The target is GldH, a gliding motility-associated lipoprotein from Algoriphagus. The site lies on several of its strands and the adjoining loops, and the binder is a 124-residue nanobody.

Target sequence: MKTRNKLVIWGLLLSFGALVSCDGNRAFEEFHAFPGETWTLTDTVKFELNKEPNELGETLIGVRFNENYPFSNLYVNFWVNDSSGNVLETKLLNIPLFDSKSGKPIGKGFGDTFTKFDTLRFPLNEKGRSITILQYMRKEEVEGIEAIGIKILKK

Starting nanobody: QVQLVESGGGLVQAGDSLTLSCAASGRNFILITMGWFRQHPGKEREFVASIKVRTGKTYYADSVKGRFTISRDDVKNMVYLQMNSLKPEDTAVYYCAARVINKNGTTTTDEIYWGQGTQVTVSS

Computed backbone of the complex, before any changes:
Amino acid sequence: MKTRNKLVIWGLLLSFGALVSCDGNRAFEEFHAFPGETWTLTDTVKFELNKEPNELGETLIGVRFNENYPFSNLYVNFWVNDSSGNVLETKLLNIPLFDSKSGKPIGKGFGDTFTKFDTLRFPLNEKGRSITILQYMRKEEVEGIEAIGIKILKK
Amino acid sequence: QVQLVESGGGLVQAGDSLTLSCAASGRNFILITMGWFRQHPGKEREFVASIKVRTGKTYYADSVKGRFTISRDDVKNMVYLQMNSLKPEDTAVYYCAARVINKNGTTTTDEIYWGQGTQVTVSS
């Protein structure tokens, strides 16, 4: 069921490219994976938006992490940039990854790896065209972060 | 897209061993994790075992530790589940699962891909 027109292997069986499982509420989703499951101070992540923010709904930040992550929370700097790359706004985000009472990971799991989405509590600046994210754990290398992502819902 | 095809299920007696196989195929993807889940009748899928492709690190549900072993053939994009000392409680549909990214190291979504499942039945 998760297929696209690019699955035209023989060409002659056109058009029956079955739709990917369409999550109908998603307008944008992209994840950036970190080599070695480690997010360094110099690994700045940038996502280019495919539509103007006033055409987009709610924004979520996604973190894929594993049980080697040594803290309960992940702090990141989050920048919204215009089409020229100028910074329009900056936020410091606090993303809980492990439940403070139980110590258990938060999110959907597959082995020792979990993915969590947090909803941003602010709208993106209407002139925003890209998002830049960098870990703010004040460490050269942050072990146990496998990927960071942005998911934006349809308006 | 990745497609996952399981094989090796069947009917066995308690105490027997069985090996499940899963082949991953398709284009323009890199496997991150492969694994197995199982679904007992009327229950939700539960995690069984996984292996991280790059490191080979393995993880097991407590209910199968010491009895099941997951392994992988890097060249063939195959994952195997060796199930020893099978119990009637292991009766379930077993699903292969994978997390992937595209060839340039990014993904458009955070998705887990599933096989169609293979039945394992352990009689007493």
């Amino acid at each position: 069921m998760k297929t696209r027109n690019k699955l035209v292997i023989w060409g002659l069986l056109l058009s029956f490219g079955a739709l990917v499982s369409c999550d109908g509420n998603r307008a944008f989703e992209e994840f950036h994976a970190f080599p070695g499951e480690t997010w360094t101070l110099t690994d700045t992540v940038k996502f280019e938006l495919n539509k103007e923010p006033n055409e987009l709904g709610e924004t979520l930040i996604g973190v894929r992490f594993n049980e080697n992550y040594p803290f309960s929370n992940l702090y990141v700097n989050f920048w919204v940039n215009d089409s020229s790359g100028n910074v329009l706004e900056t936020k410091l985000l606090n993303i809980p990854l492990f439940d403070s009472k139980s110590g258990k990971p938060i999110g959907k799991g597959f082995g020792d790896t979990f993915t969590k989405f947090d909803t941003l509590r602010f709208p993106l600046n209407e002139k925003g065209r890209s998002i830049t994210i960098l870990q703010y754990m004040r460490k050269e290398e942050v072990e146990g972060i496998e990927a960071i992502g942005i998911k934006i819902l349809k308006k | 897209q990745v497609q996952l095809v399981e094989s090796g299920g069947g009917l066995v007696q308690a105490g027997d061993s069985l090996t499940l196989s899963c082949a991953a195929s398709g284009r323009n993807f890199i496997l991150i994790t492969m694994g197995w889940f199982r679904q007992h009748p009327g229950k939700e899928r539960e995690f069984v075992a996984s292996i991280k492709v790059r490191t080979g690190k393995t993880y097991y549900a407590d209910s199968v530790k010491g009895r099941f072993t997951i392994s992988r053939d890097d060249v063939k994009n195959m994952v195997y589940l060796q199930m020893n000392s099978l119990k009637p409680e292991d009766t379930a549909v077993y699903y292969c699962a994978a997390r992937v990214i595209n060839k340039n190291g990014t993904t458009t979504t955070d998705e887990i891909y599933w096989g169609q499942g293979t039945q394992v039945t352990v009689s007493s």

Numbering runs sequentially along each chain, with no antibody scheme. At the start, binder T33, F37, F47, S50, A97, R99 and I112 surround target F110. The binder's CDR2 loop reaches target E37, D112 and E146, while its CDR3 lies against target F31 and R64. All structures and effects on binding here are computed, not measured.

## Mutant 1: E111Y

Binder E111, in CDR3, only grazes target R26. Is binding better after E111Y, or not?

Prediction: It is not; it is far worse. The mutant has no reliable pose, and losing so faint a contact does not explain why. The starting design stays.

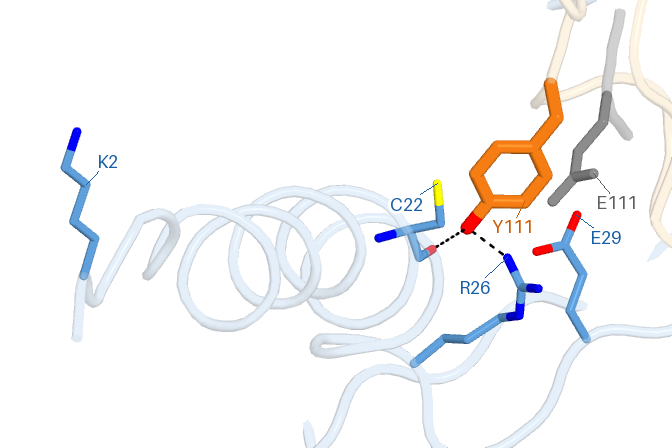
E111Y near target C22, R26 and E29, with the old side chain gray, the new one orange and target residues blue. These views use one predicted model apiece and draw its polar contacts as dashes; the description keeps to bonds found in a majority of the models.

## Mutant 2: Y59R

Binder Y59, in CDR2, rests on target G111 and D112 and hydrogen-bonds to D112. Is Y59R beneficial, detrimental or neutral?

Prediction: Strongly detrimental. The model cannot place this mutant with confidence. Arginine might seem a natural partner for aspartate, but the loop probably suits tyrosine's flat ring and hydroxyl better. Y59 stays.

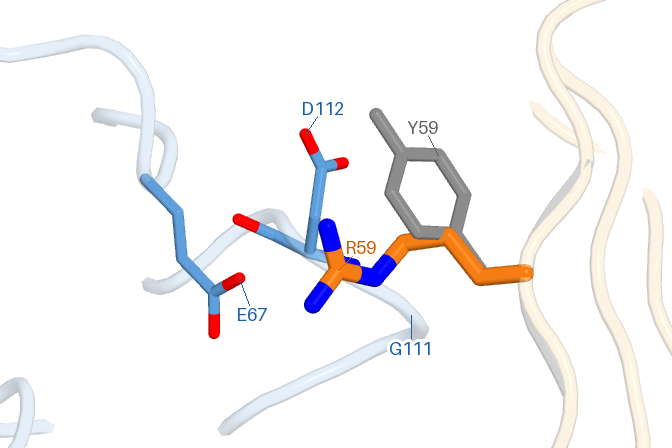
Y59R laid onto the earlier design's pose, beside target E67, G111 and D112.

## Mutant 3: K52R and T106G

Binder K52, in CDR2, forms salt bridges with target E37, D112 and E146 and a hydrogen bond to T113. In CDR3, T106 brushes target F31. Would K52R with T106G be worth keeping?

Prediction: Yes, binding improves. R52 keeps the lysine's partners, and G106 has no steady contact. The pose shifts: binder R99 stops packing on target R64 and pairs with E146, binder I101 meets target A33, and CDR3 loses contacts with target E29. Arginine's broad charged head may suit the acidic cluster, and glycine may let CDR3 resettle, but their effects cannot be separated. Both carry forward.

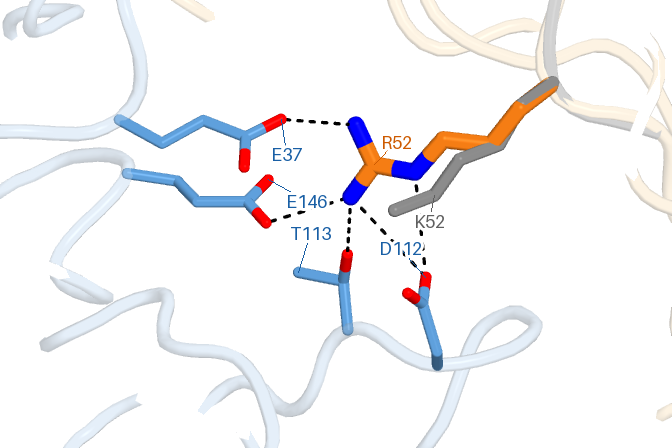
K52R among target E37, D112, T113 and E146, with the old binder laid onto the new pose.

## Mutant 4: Y59R, A97W and T108N

Binder Y59 holds target G111 and D112. In CDR3, A97 touches target F110, and T108 makes a backbone hydrogen bond with target A33. Would Y59R, A97W and T108N together be an upgrade?

Prediction: No, a large downgrade. N108 keeps the backbone bond, while R59 packs on the loop without hydrogen-bonding to D112. The pose moves, and binder W97 and W114 touch target F110 as binder T33, F47 and S50 lose it. Tryptophan may crowd the pocket, though Y59R is already costly alone. None is kept.

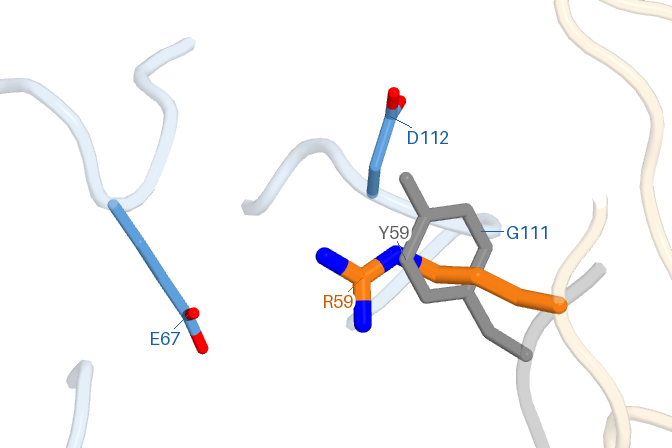
Y59R beside target E67, G111 and D112.

## Mutant 5: A97D

Binder A97 offers its methyl group to target F110. Would A97D make a stronger or weaker binder?

Prediction: Much weaker. D97 makes no steady contact, and in the shifted pose binder T33, S50 and R99 also lose F110. Burying a carboxylate beside a nonpolar ring is probably too costly. A97 stays.

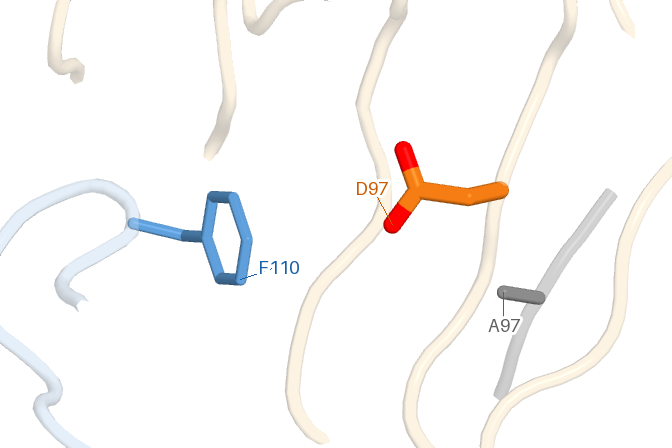
A97D shown with target F110.

## Mutant 6: N102Y

Binder N102, in CDR3, has no lasting contact with the target. How does N102Y look for binding?

Prediction: Poor; binding deteriorates sharply. Y102 makes no steady contact either, yet the pose changes. Binder R99 leaves target E146 to pack on R64 again, I101 loses target A33, and binder E111 pairs with target R26. The effect is presumably indirect, through the shape of CDR3. The best design so far is still mutant 3.

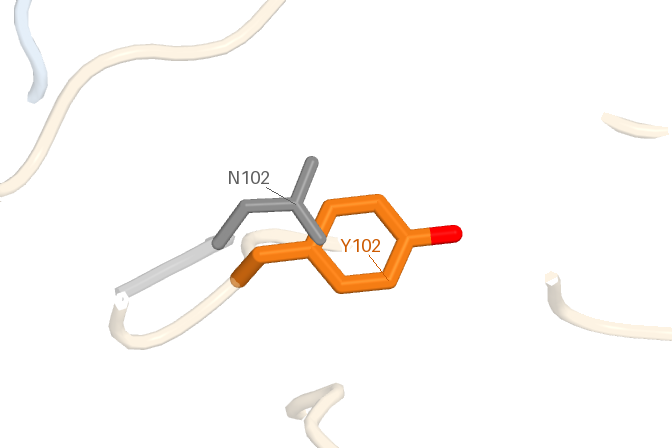
N102Y, with no target residue close enough to draw.

## Mutant 7: E111K

In the best design so far, binder E111 lightly touches target R64. Does E111K make binding better, or not?

Prediction: Better, yes. K111 also just skims R64, and a positive charge near arginine offers no obvious advantage, so the contacts leave the gain unexplained. K111 carries forward.

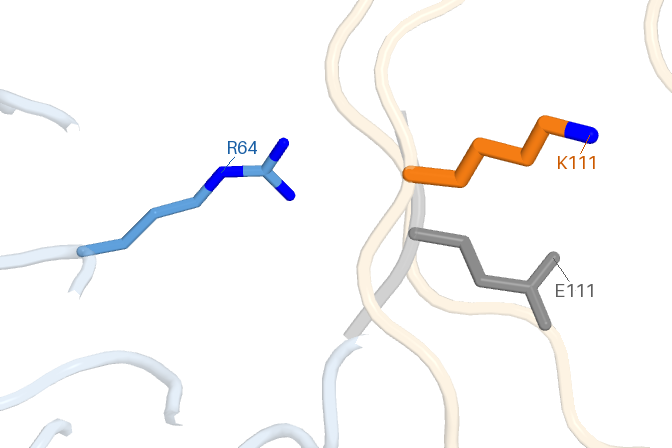
E111K near target R64.

## Mutant 8: T109I

Binder T109, in CDR3, lies against target E30. Which label fits T109I: beneficial, detrimental or neutral?

Prediction: Beneficial. I109 lies against the same residue. Isoleucine keeps threonine's branched shape, which suits an extended backbone, and its larger nonpolar surface may cover the glutamate's carbon stem better. I109 carries forward.

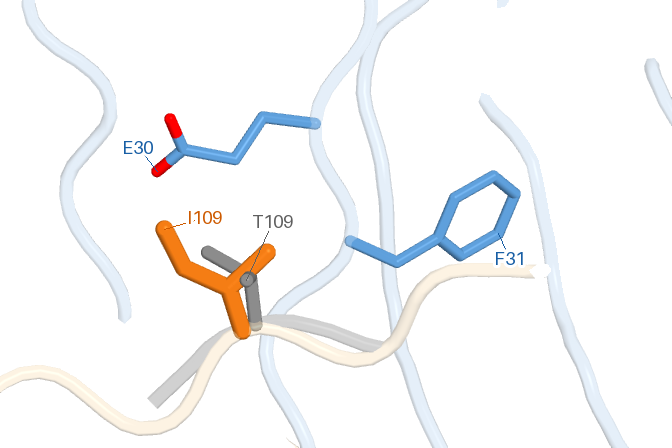
T109I beside target E30 and F31.

## Mutant 9: N28T, R54K and N104K

Binder N28 in CDR1, R54 in CDR2 and N104 in CDR3 all lack steady target contacts. Would N28T, R54K and N104K be worth adopting?

Prediction: Not especially; binding barely changes. None of the new side chains engages the target, which probably explains the indifference. Mutant 8 remains the best design so far.

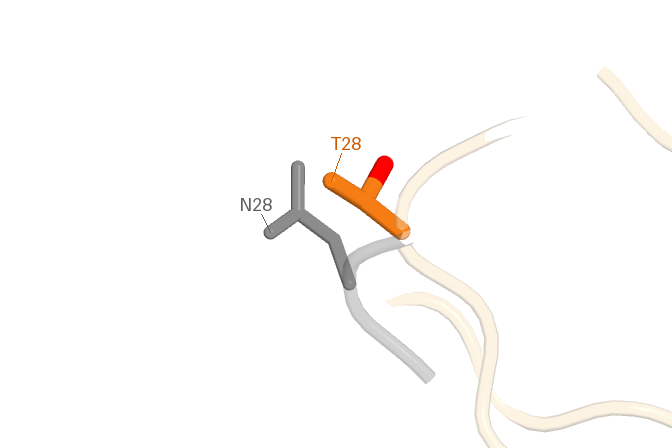
N28T, with no target residue near enough to show.

## Mutant 10: S50T, Y59I and K111E

Binder S50, in CDR2, touches target F110, Y59 holds target G111 and D112, and K111 skims target R64. Suppose someone swaps in S50T, Y59I and K111E. Is that an upgrade?

Prediction: No, a steep downgrade. T50 still touches F110, but I59 loses G111 and the hydrogen bond to D112. In a shifted pose, binder E111 pairs with target R26 while nearing the like-charged D23. Binder F47 loses F110, and R99 loses its salt bridge to E146. Removing the tyrosine and undoing E111K are both plausible causes, though neither is isolated here. All are dropped.

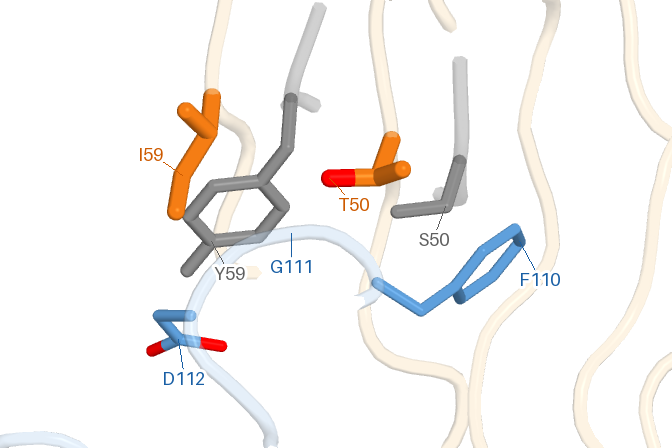
Y59I and S50T beside target F110, G111 and D112.

## Mutant 11: I112Y

Binder I112, in CDR3, packs against target R64 and F110. Does I112Y give a stronger or weaker binder?

Prediction: Neither; it is comparable to before. Y112 keeps both partners, and the pose adjusts so that binder R99 is no longer close to the like-charged R64. This edge of the pocket seems to have room for a ring without rewarding it. I112 stays.

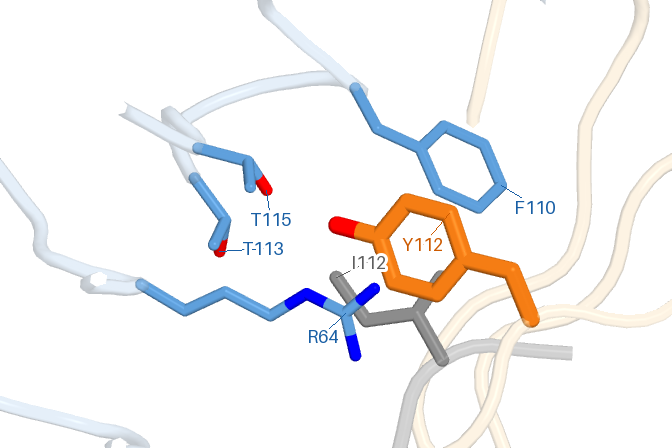
I112Y among target R64, F110, T113 and T115.

## Mutant 12: R52G and I112L

Binder R52 pairs with target E37, D112 and E146 and hydrogen-bonds to T113, while I112 touches target R64 and F110. How do R52G and I112L look together?

Prediction: Very poor; binding falls a long way. G52 loses all the arginine's contacts, and L112 keeps F110 but loses R64. Binder S50 gains a hydrogen bond to the backbone of target G111. Leaving the acidic cluster without its arginine is the likelier cause, although leucine may contribute. Neither is kept.

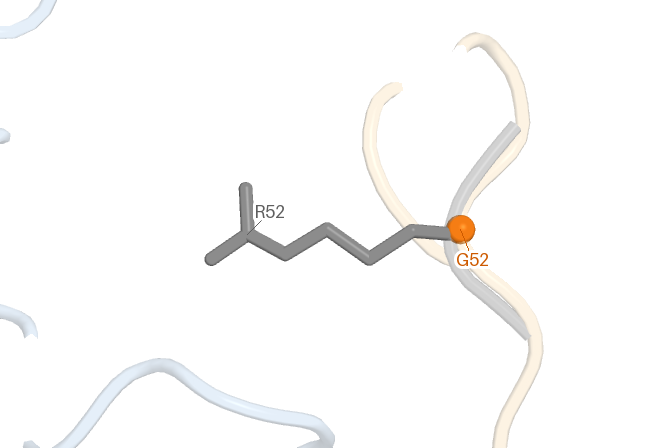
R52G, with the old binder laid onto the new pose and no target residue close enough to draw.

## Mutant 13: R54K and N104K

Binder R54 and N104 have no steady hold on the target. Is binding better after R54K and N104K, or not?

Prediction: Not better; about the same. As in mutant 9, neither lysine finds a partner. The best design so far remains mutant 8.

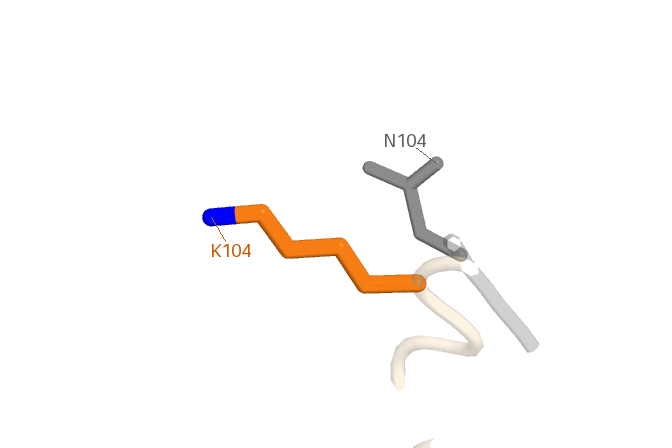
N104K, with no target residue within drawing range.

## Mutant 14: R54K, N102Y and N104K

Binder R54, N102 and N104 make no lasting target contacts. Is the combination of R54K, N102Y and N104K beneficial, detrimental or neutral?

Prediction: Beneficial. K54 and Y102 still lack steady contacts, but K104 now forms a salt bridge with target E30, and binder T107 settles against target H32. Only N102Y separates this from mutant 13, so the tyrosine may reshape CDR3 and bring K104 within reach. Its effect evidently depends on context, since it is costly in mutant 6, which lacks these lysines, K111 and I109. All three substitutions carry forward.

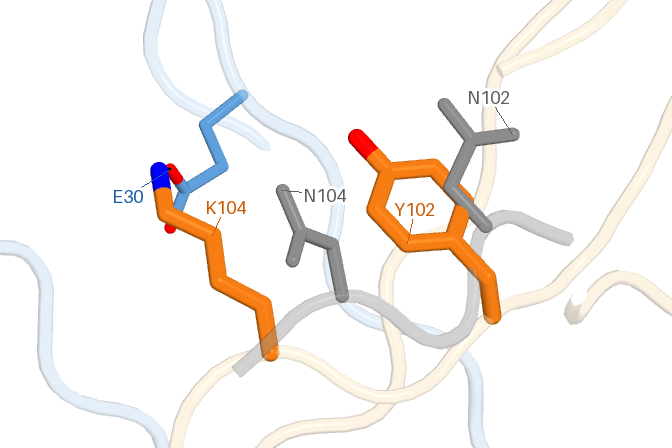
N104K and N102Y, shown with target E30.

## Mutant 15: T33V

Binder T33, in CDR1, lines the pocket around target F110. Would T33V be worth keeping?

Prediction: Not particularly; binding hardly moves. V33 touches F110 too. Valine has nearly threonine's shape, suggesting that fit matters more here than the hydroxyl. T33 stays.

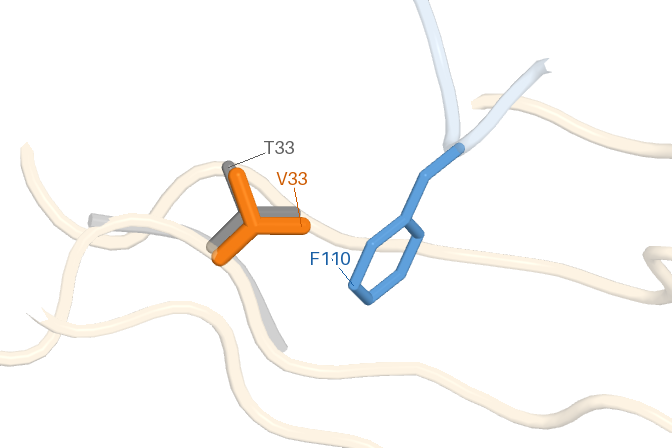
T33V against target F110.

## Mutant 16: G35A, D110S and K111R

Binder G35, in CDR1, grazes target F110, and K111 skims target R64. Binder D110, in CDR3, packs on target F31, A33 and A147, makes backbone hydrogen bonds to F31 and R64, and forms a salt bridge with R64. Would G35A, D110S and K111R be an upgrade?

Prediction: No, a downgrade. A35 packs on F110, but binder S50 loses it, and R111 still only skims R64. S110 keeps the backbone bonds, loses A147 and trades the salt bridge for a hydrogen bond. Binder K104 also lets go of target E30. The lost charge pairs may account for the decline, but no single substitution can be blamed. None is kept.

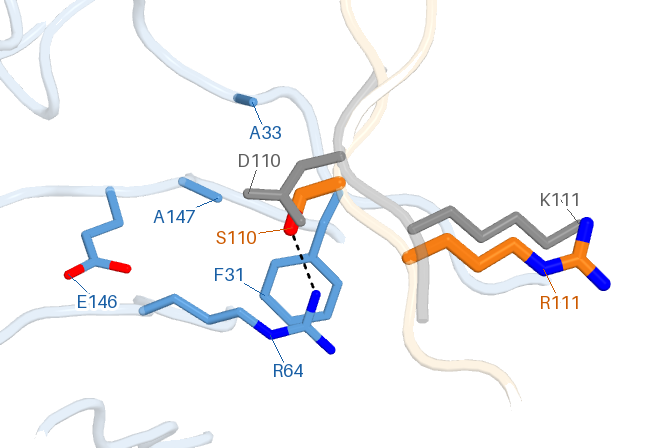
D110S and K111R near target F31, A33, R64, E146 and A147.

## What GldH wants from a binder

The best design overall is mutant 14, carrying K52R, R54K, N102Y, N104K, T106G, T109I and E111K. It is predicted to bind far better than the start, with a confidently modelled interface.

Final nanobody: QVQLVESGGGLVQAGDSLTLSCAASGRNFILITMGWFRQHPGKEREFVASIRVKTGKTYYADSVKGRFTISRDDVKNMVYLQMNSLKPEDTAVYYCAARVIYKKGGTTIDKIYWGQGTQVTVSS

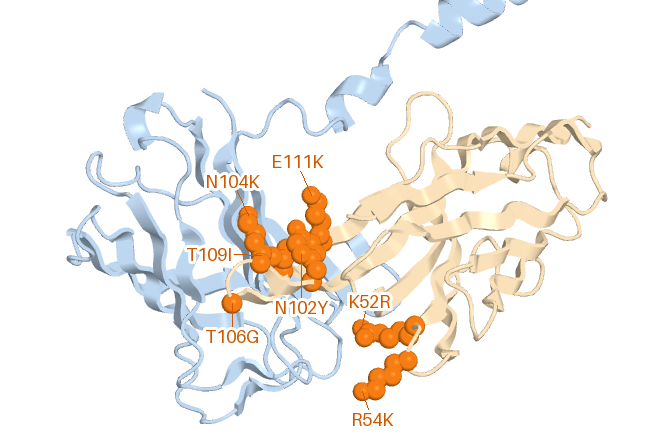
The final complex, with the target pale blue, the binder pale orange and side chains that differ from the start as orange spheres.

The predictions favor a snug pocket for target F110, built from binder T33, F37, F47, S50, A97, R99 and I112. Position 97 does best small and uncharged, while valine at 33 and tyrosine at 112 are tolerated. They also favor positive charge facing the target's acids: binder R52 against E37, D112 and E146, supported by R99 at E146. Binder Y59 supplies a ring and a hydrogen bond to the target's G111–D112 loop.

Along the target's strand, the favored CDR3 pairs its backbone with F31 and A33, offers D110 to target R64, and meets target E30 with nonpolar I109 and positive K104. Lysine is preferred at binder 111 for reasons the contacts do not reveal, and Y102 helps only in the right company.

The modelled results argue against aspartate at binder 97, tyrosine at 111 and replacing Y59. Less directly, because those substitutions come in groups, they also argue against bulk at 97 and against removing the charge at 52 or 110.